Editing a minibinder against Q56419

The starting design was a helical minibinder of 108 residues that could not be placed with confidence on its target, the protein with UniProt accession Q56419. Every structure and binding effect here was computed, not measured.

Target sequence: MEGRTLEEVQEEVFKRHGVLVPKKELEDLAKALEEAGLLLTEKVEARLKEEEEKLKRERPMRLAGLSYPEGEREARAFLEAFRASYPGEGEEARVLLMPHLEPSRVPEVYGAALAALEKTPPPERIYLVGVAHRPLKEKAAALPVPFQTPFGPALPDLPALQALDALLPFELFNTPLAFREEHSLELPLFFLKGRFPEARVLPLLVARRSPELGEALKVVLRDFPGLLVLAVDLSHVGPRFGDTPLTRTLAEEARRRDLGFLERLAEGEPEAALAFLGANPTRIDGVEVVASLLPLLRERKGKVLAHRLDLEAPTLSAVGAGTLVL

Starting design: GDLIERLEELAEEVIRYLKEHGEEELAREIEEQIKDIIEALKSGDTESAIEILTELAETIARVLHRLGAPEDLVFKVAILIYDVARALGMSPRQIYEIAKRFARAIER

Predicted structure:
């Protein structure tokens, strides 16, 4: 019974239809629906268990043909088109912040990420940290399997993932199903795998602030050097996100807020970046990731390469996206 | 409880692979080391069990690399080793050192 009492249901039926259904009849109906729901639940649970077992072997593409091309030749042309949409030069990144918003909506922001990757020596491995859009059993999770891409499988860095798991106070490999449709890993991975085809990957998700993850990653990165990628979006404003309709003034404030956040990160001051957001309340997608990774961001100076506030006119809403190198 | 089951699962995965690839002497050595871990646990000698597991992990990694073992087998074996290590009560630092040894052995 999903949060309504039988008396509440009875009252609502009476208000809408003018019929008072006896409580016994509502109880009998509730039991019949519960039994049917149990059978449906068993079928759904069996399907989910089957999907979970598949995810213990590989993570297939979910957005091929939707957000990027499925074929390798077309995918390479897609990468080059995105690079061309950013006319600037990149800078070498030890840490790269990039979006996971639909690529076609912010092409120059992804192009800036590609420009940074051009200046970055090919890493042995990539620590790809995204935002969990489905609940995790713990504060963070990983899925230590190949992620399929148009450029071939992105192979997991198994020793680094095991070292990370060993340092955490919780099991890192805890919620395979959360990865099934997680675009915050799949979309950035397309670009990363396209540029660094030999790099192994640590596909990580953050659901809630985990200082333990940041401390553990600091240790693991020392012994297993690689590129750290924060795959995060910025401000979420407007009715689609529970806010007032977007106006020109509110859009300018969101842009300023995003840039203020990024600039403080670029100065090596991640605590100040987070405090700045607390003084300018908004929803920023990547806050939990940044808050988890403070030890990796402190005193690391860099540059904001690109930013766009992507406007959704039909919903009077917007999402910010940026590219930052540190 | 589950520690012995995980040790037996580890043994099954590694020894079967080694025998299929003509490494019967090494398979026998690994089987005996796993038996020694179990005996150490039964006598309460956790320190000996940890030492044997640490050396075993590096040996297994080196052999799987030499034989060109499929990546999914290497991963499965590593997970079992780390599960055993956690069940033995090894500190996070000790488990991290096993992971580093395993990684170095796989890359050689």
């Amino acid at each position: 019974m999903e949060g309504r009492t039988l008396e509440e249901v009875q009252e609502e039926v009476f208000k809408r239809h003018g019929v008072l259904v006896p409580k016994k009849e509502l109880e009998d109906l509730a039991k019949a629906l519960e039994e049917a729901g149990l059978l449906l639940t068993e079928k759904v649970e069996a399907r989910l268990k089957e999907e979970e077992e598949k995810l213990k072997r590989e993570r297939p593409m979910r957005l091929a043909g939707l957000s990027y091309p499925e074929g390798e030749r077309e995918a390479r042309a897609f990468l080059e088109a995105f690079r061309a949409s950013y006319p600037g030069e990149g800078e070498e990144a030890r840490v790269l912040l990039m979006p996971h918003l639909e690529p076609s909506r912010v092409p120059e922001v992804y192009g800036a990420a590609l420009a940074a990757l051009e200046k970055t020596p090919p890493p042995e491995r990539i620590y790809l940290v995204g935002v969990a859009h489905r609940p995790l059993k713990e504060k963070a999770a990983a899925l230590p399997v190949p992620f399929q891409t148009p450029f071939g499988p992105a192979l997991p860095d198994l020793p680094a993932l095991q070292a990370l798991d060993a340092l955490l106070p919780f099991e890192l490999f805890n919620t395979p199903l959360a990865f099934r449709e997680e675009h915050s890993l799949e979309l950035p991975l397309f670009f990363l795998k396209g540029r660094f085809p030999e790099a192994r990957v640590l596909p990580l998700l953050v659901a809630r602030r985990s200082p333990e993850l940041g401390e553990a990653l600091k240790v693991v990165l020392r012994d297993f050097p690689g590129l750290l990628v924060l795959a995060v979006d910025l401000s979420h404003v407007g009715p689609r996100f529970g806010d007032t309709p977007l106006t020109r003034t509110l859009a300018e404030e969101a842009r300023r807020r995003d840039l203020g956040f990024l600039e403080r990160l670029a100065e090596g001051e991640p605590e100040a970046a987070l405090a700045f957001l607390g003084a300018n309340p908004t929803r920023i997608d990547g806050v939990e990731v940044v808050a988890s990774l403070l030890p990796l961001l402190r005193e690391r100076k860099g540059k904001v390469l690109a930013h766009r506030l992507d406007l959704e006119a039909p919903t009077l809403s917007a999402v910010g996206a940026g590219t930052l190198v540190l | 409880g589950d520690l012995i089951e995980r040790l037996e699962e580890l043994a099954e995965e590694v020894i079967r692979y080694l025998k299929e690839h003509g490494e019967e002497e090494l398979a026998r050595e690994i089987e005996e080391q796993i038996k020694d871990i179990i005996e150490a646990l039964k006598s309460g000698d956790t320190e000996s069990a940890i030492e044997i597991l640490t050396e075993l992990a590096e040996t297994i990694a080196r052999v799987l690399h030499r034989l060109g073992a499929p990546e999914d087998l290497v991963f499965k074996v590593a997970i079992l080793i780390y599960d055993v290590a956690r069940a033995l009560g090894m500190s996070p630092r000790q488990i991290y050192e096993i992971a580093k040894r395993f990684a170095r052995a796989i890359e050689r």

Each step edited the template, meaning the best design so far.

Step 1 made I79F and Y82L in binder helix 4, where neither old residue had a reliable contact. Predicted binding stayed equally poor, and the template was kept. The pose was still uncertain, leaving no contacts to interpret.

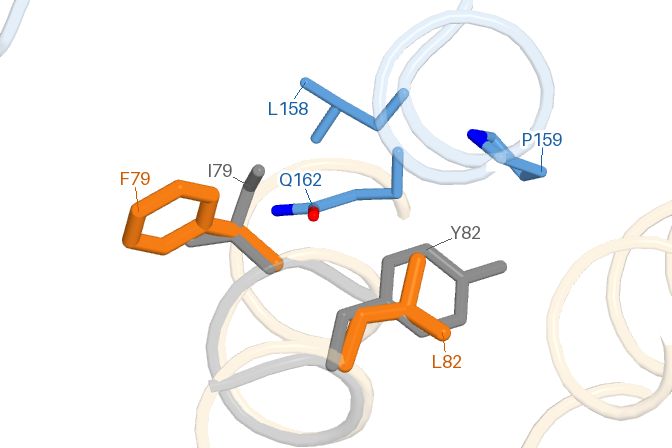
Y82L and I79F near target Leu158, Pro159 and Gln162, with the old binder laid onto the new pose, old side chains gray, new ones orange and target residues blue. These views use one predicted model apiece and draw its polar contacts as dashes; the text follows the consensus of the predictions, so the two can differ.

Step 2 evaluated F75Q in helix 4 and R93E in helix 5, again with no dependable old contacts. This binder was predicted to bind far more strongly and became the template. It now had a defined pose, with binder Gln75 against target Pro156 and Leu158, while binder Glu93 had no lasting partner. Glutamine may have fitted better than the bulky ring, or the charge reversal may have helped indirectly, but the edits were not separated.

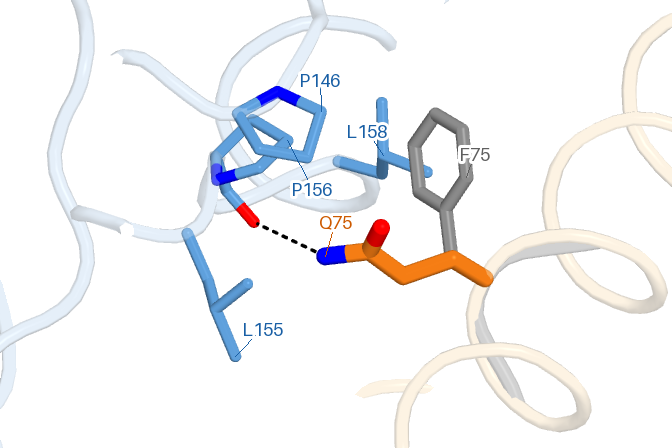
F75Q near target Pro146, Leu155, Pro156 and Leu158, with the old binder overlaid on the new pose.

Step 3 made D72E and K76W at helix 4 positions that had no steady hold on the target. This form was modelled to grip far less tightly and was dropped. Neither new side chain found a partner, and binder Arg104 lost its salt bridge to target Asp223. That loss may have contributed, though the local contacts did not explain it.

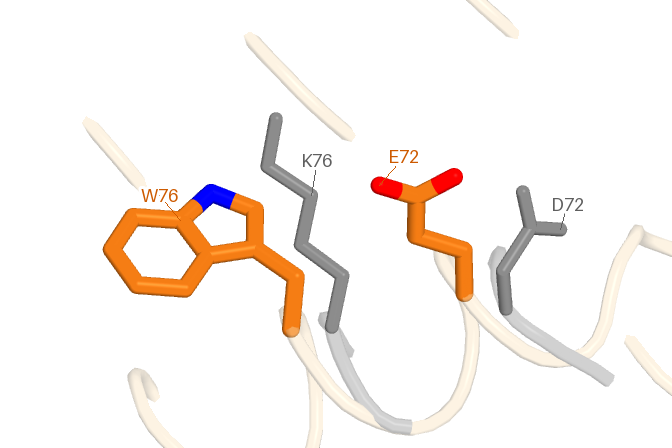
D72E and K76W, with no target residue near enough to draw.

Step 4 combined D72E, I79W and D83Y in helix 4. Of the old residues, only Ile79 touched the target, at Leu158. The result was a slightly looser binder in the prediction, and the template stood. Binder Trp79 spanned target Pro144, Leu158 and Phe173, while the other new residues stayed out of contact. Wider nonpolar coverage gave no net gain in this combination, for reasons the contacts did not show.

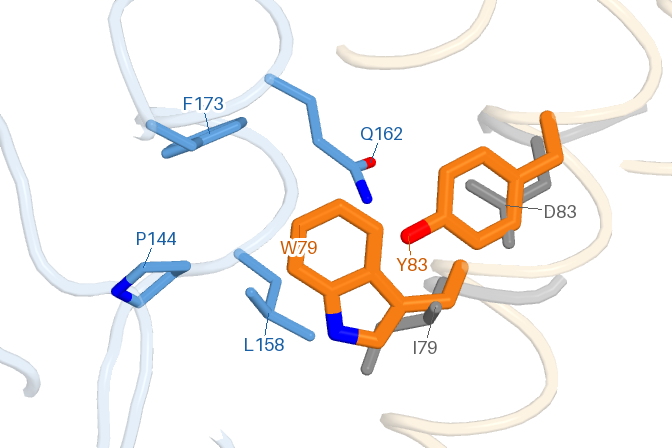
I79W and D83Y with target Pro144, Leu158, Gln162 and Phe173.

Step 5 made D72E and D83E, lengthening two acidic side chains that did not engage the target. Computed affinity showed no real departure from the template, which was retained. Neither glutamate formed a stable contact, so preserving charge off the interface probably changed little.

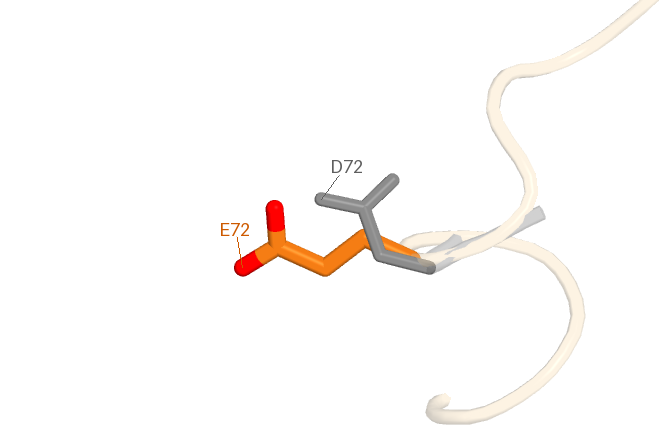
D72E, with no target residue within drawing distance.

Step 6 joined D72E and I79W to I95F in helix 5. Binder Asp72 had been free of the target, while binder Ile79 and Ile95 rested on target Leu158 and Ala166, respectively. With these edits, predicted affinity fell sharply, and none was kept. Binder Trp79 covered the same patch as before, Phe95 still met target Ala166, and binder Tyr82 gained target Phe173. However, binder Glu71 and Ala99 left target Leu155 and Pro159, and the salt bridge from binder Arg86 to target Glu171 broke. The larger ring at 95 may have shifted the helices.

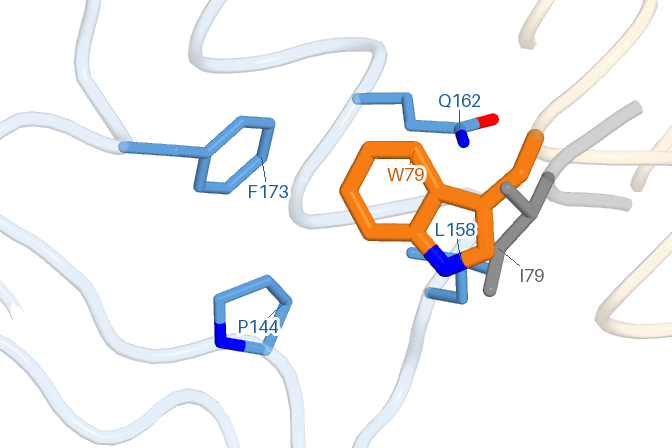
I79W beside target Pro144, Leu158, Gln162 and Phe173.

Step 7 evaluated D72E and I79W with Y82M. Binder Tyr82, in helix 4, had lain against target Gln162 and Asp165 and hydrogen-bonded to the latter. This binder was predicted to bind far more weakly and was set aside. Its Met82 touched only target Gln162. The backbone hydrogen bond from binder Ala78 to that glutamine disappeared, as did the binder's Arg86 salt bridge. Binder Trp79 reached its usual patch plus target Gln162, and binder Glu107 met target Glu124, but these gains apparently could not replace the tyrosine's ring and hydroxyl.

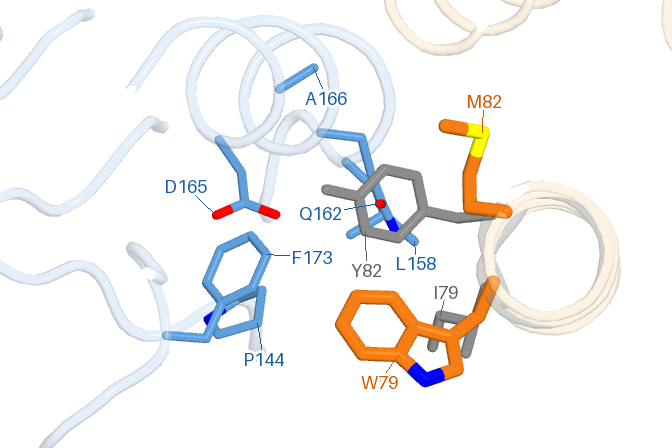
I79W and Y82M with target Pro144, Leu158, Gln162, Asp165, Ala166 and Phe173.

Step 8 paired D72E and I79W with E107W, near the end of helix 5. Binder Glu107 had formed salt bridges with target Arg125 and Arg200 while sitting close to the like charge of target Glu124. This form was modelled to grip slightly more tightly, and all three edits entered the template. Binder Trp107 hydrogen-bonded to target Asp157 and lay on target Pro159 and Arg200, while binder Trp79 covered its nonpolar patch. Binder Tyr82 gained a hydrogen bond to the backbone of target Gln162, binder Tyr96 reached target Phe224, and binder Phe102 replaced Ala99 on target Pro159. Added packing and relief of repulsion may both have helped.

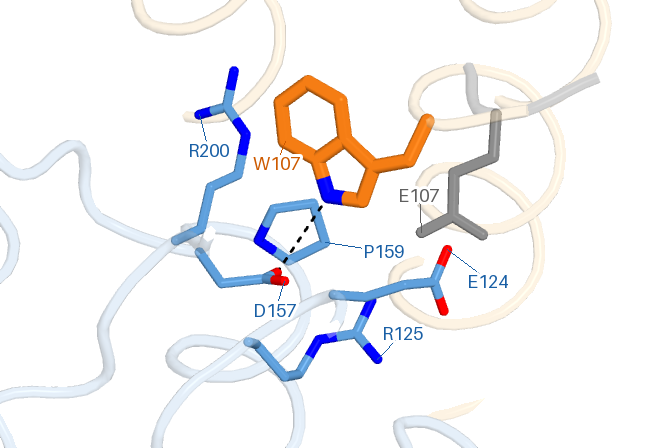
E107W among target Glu124, Arg125, Asp157, Pro159 and Arg200.

Step 9 made I106R and W107E in helix 5. Binder Ile106 had no regular partner, whereas Trp107 touched target Asp157, Pro159 and Arg200. The resulting binder was predicted to be slightly looser and was not kept. Its Arg106 met target Pro159 but approached target Arg200, and its Glu107 sat near target Glu124, so both edits brought like charges together. Binder Ala99 replaced Phe102 on target Pro159, and binder Arg104 gained a hydrogen bond to the backbone of target Asp223. Repulsion plausibly outweighed the gains.

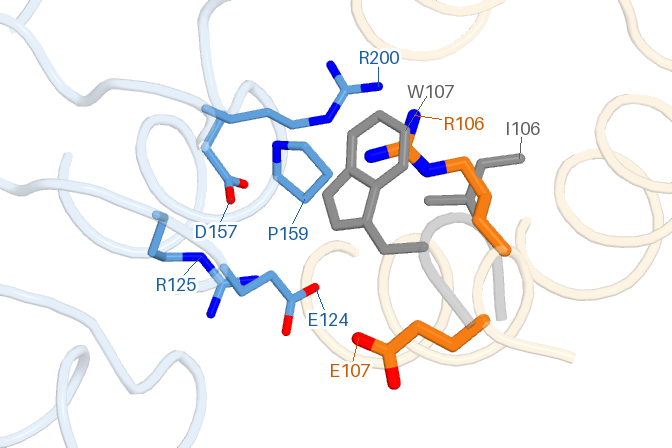
W107E and I106R with target Glu124, Arg125, Asp157, Pro159 and Arg200.

Step 10 made A78G and W107E, removing the same tryptophan along with a helix 4 methyl group that rested on target Leu158. Computed affinity showed a slight decline, so the template stayed. Binder Gly78 kept the backbone hydrogen bond to target Gln162 but lost the packing, and binder Glu107 only grazed target Glu124. Binder Tyr96 and Phe102 also left target Phe224 and Pro159. Reduced nonpolar contact was a likely cause.

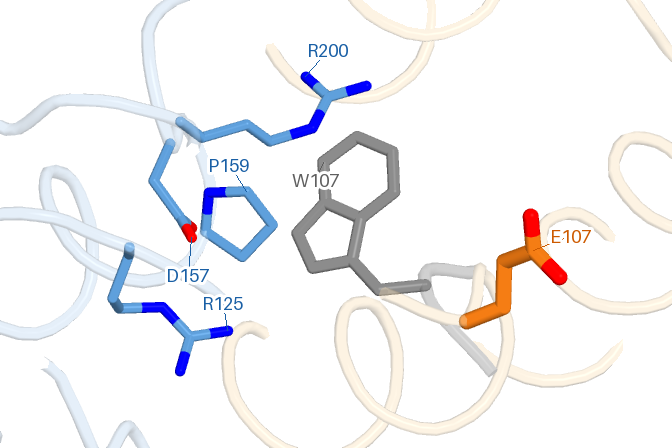
W107E near target Arg125, Asp157, Pro159 and Arg200.

Step 11 made E72L, E97D and W107S. The two glutamates, in helices 4 and 5, had no steady contacts, while binder Trp107 occupied its site by target Pro159. When the binder carried these edits, its predicted affinity fell steeply, and they were discarded. The pose became unreliable, so no contact could explain the loss or single out an edit.

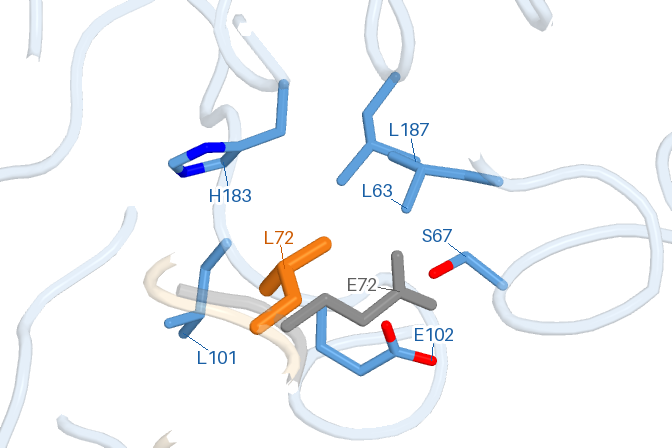
E72L, with the old binder overlaid on the new pose, near target Leu63, Ser67, Leu101, Glu102, His183 and Leu187.

Step 12 evaluated A103S and W107S. Binder Ala103, in helix 5, had sat against target Pro159 and Phe224, sharing the proline with binder Trp107. This binder was predicted to bind more strongly and became the template. Its Ser103 kept both contacts, its Ser107 just brushed target Glu124, and its Ala99 returned to target Pro159. The tryptophan's contacts were evidently dispensable here. A small neutral residue at 107 may have let the helix settle without repulsion, although neither serine was tested alone.

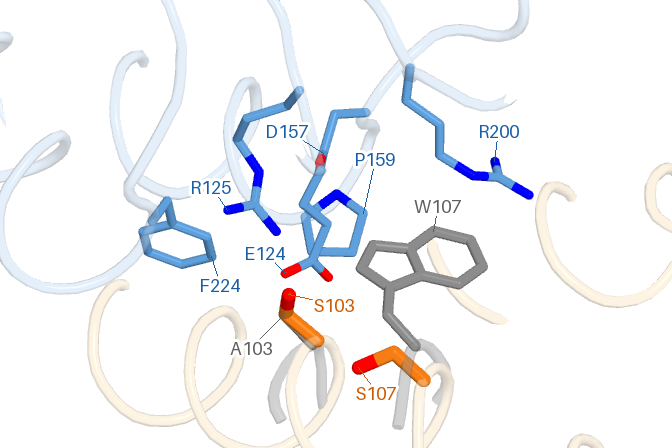
A103S and W107S with target Glu124, Arg125, Asp157, Pro159, Arg200 and Phe224.

Step 13 made I98M, S103A and S107E in helix 5. Binder Ile98 had no stable partner, while the serines touched target Pro159 and Phe224 and, lightly, Glu124. This form was modelled to grip less tightly and was dropped. Binder Met98 stayed out of contact, Ala103 packed as the serine had, and Ala99 lost target Pro159. Binder Glu107 bridged to target Arg125 but again neighboured target Glu124, which may have offset the attraction.

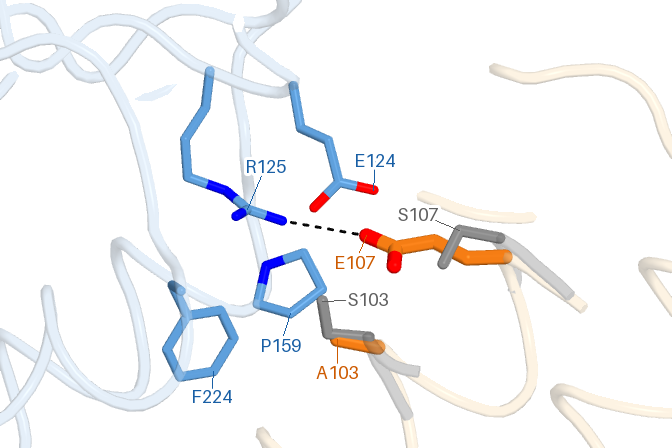
S103A and S107E near target Glu124, Arg125, Pro159 and Phe224.

Step 14 replaced the same serines, through S103A and S107E, and added I106F at a position without a persistent contact. The result was a looser binder in the prediction, leaving the template unchanged. Binder Phe106 found no partner, Ala103 retained the packing, and Tyr96 lost target Phe224. Binder Glu107 faced target Glu124 with no compensating salt bridge, a probable penalty.

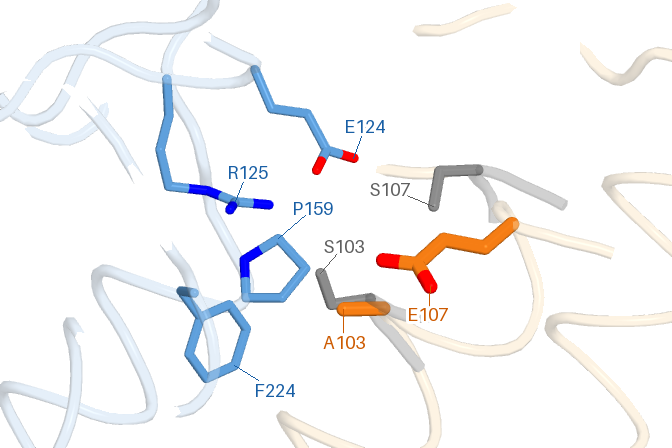
S103A and S107E beside target Glu124, Arg125, Pro159 and Phe224.

Step 15 combined S103A and S107E with I95L, replacing both serines and the isoleucine that rested on target Ala166. Computed affinity showed a large decline, and the template was retained. Binder Leu95 scarcely reached target Ala166, and binder Tyr96 lost target Phe224, though binder Ala103 held its contacts. Binder Glu107 bridged to target Arg125 and Arg200 but lay near target Glu124 and Asp157. The steeper fall than in steps 13 and 14 suggested that isoleucine's shape mattered at 95.

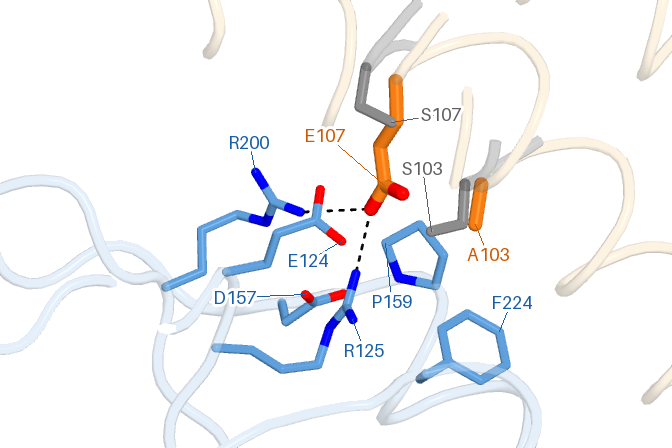
S103A and S107E among target Glu124, Arg125, Asp157, Pro159, Arg200 and Phe224.

The best design came from step 12 and differed from the start by D72E, F75Q, I79W, R93E, A103S and E107S. It had a confidently modelled interface and far better predicted binding than the starting design.

Final design: GDLIERLEELAEEVIRYLKEHGEEELAREIEEQIKDIIEALKSGDTESAIEILTELAETIARVLHRLGAPEELVQKVAWLIYDVARALGMSPEQIYEIAKRFSRAISR

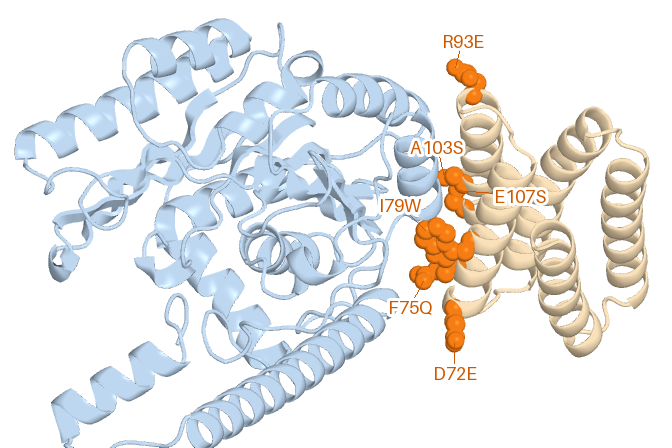
The whole final complex, with the target pale blue, the binder pale orange and side chains that differ from the start as orange spheres.

The predictions favored a binder that laid helices 4 and 5 against the target helix bearing Leu158 to Leu167. On binder helix 4, Gln75 and a small Ala78 met target Leu158, and a broad aromatic at 79 extended to target Pro144 and Phe173, although its own benefit was never isolated. Binder Tyr82 supplied a ring and hydrogen bonds for target Gln162 and Asp165. On helix 5, Ile95 fitted target Ala166, binder Tyr96 spanned target Ala163, Leu167 and the stretch from Val219 to Phe224, and the binder's small Ala99 and Ser103 joined Phe102 around target Pro159. Salt bridges bordered this core, from binder Glu71 to target Arg200, binder Arg86 to target Glu171, and binder Lys100 and Arg104 to target Asp223.

The predictions also favored a neutral residue at binder position 107, where the target's mixed charges offered glutamate both attraction and repulsion. With the caution that edits always came in groups, they argued against methionine at 82, phenylalanine or leucine at 95, tryptophan at 76, and like charges facing each other across the interface.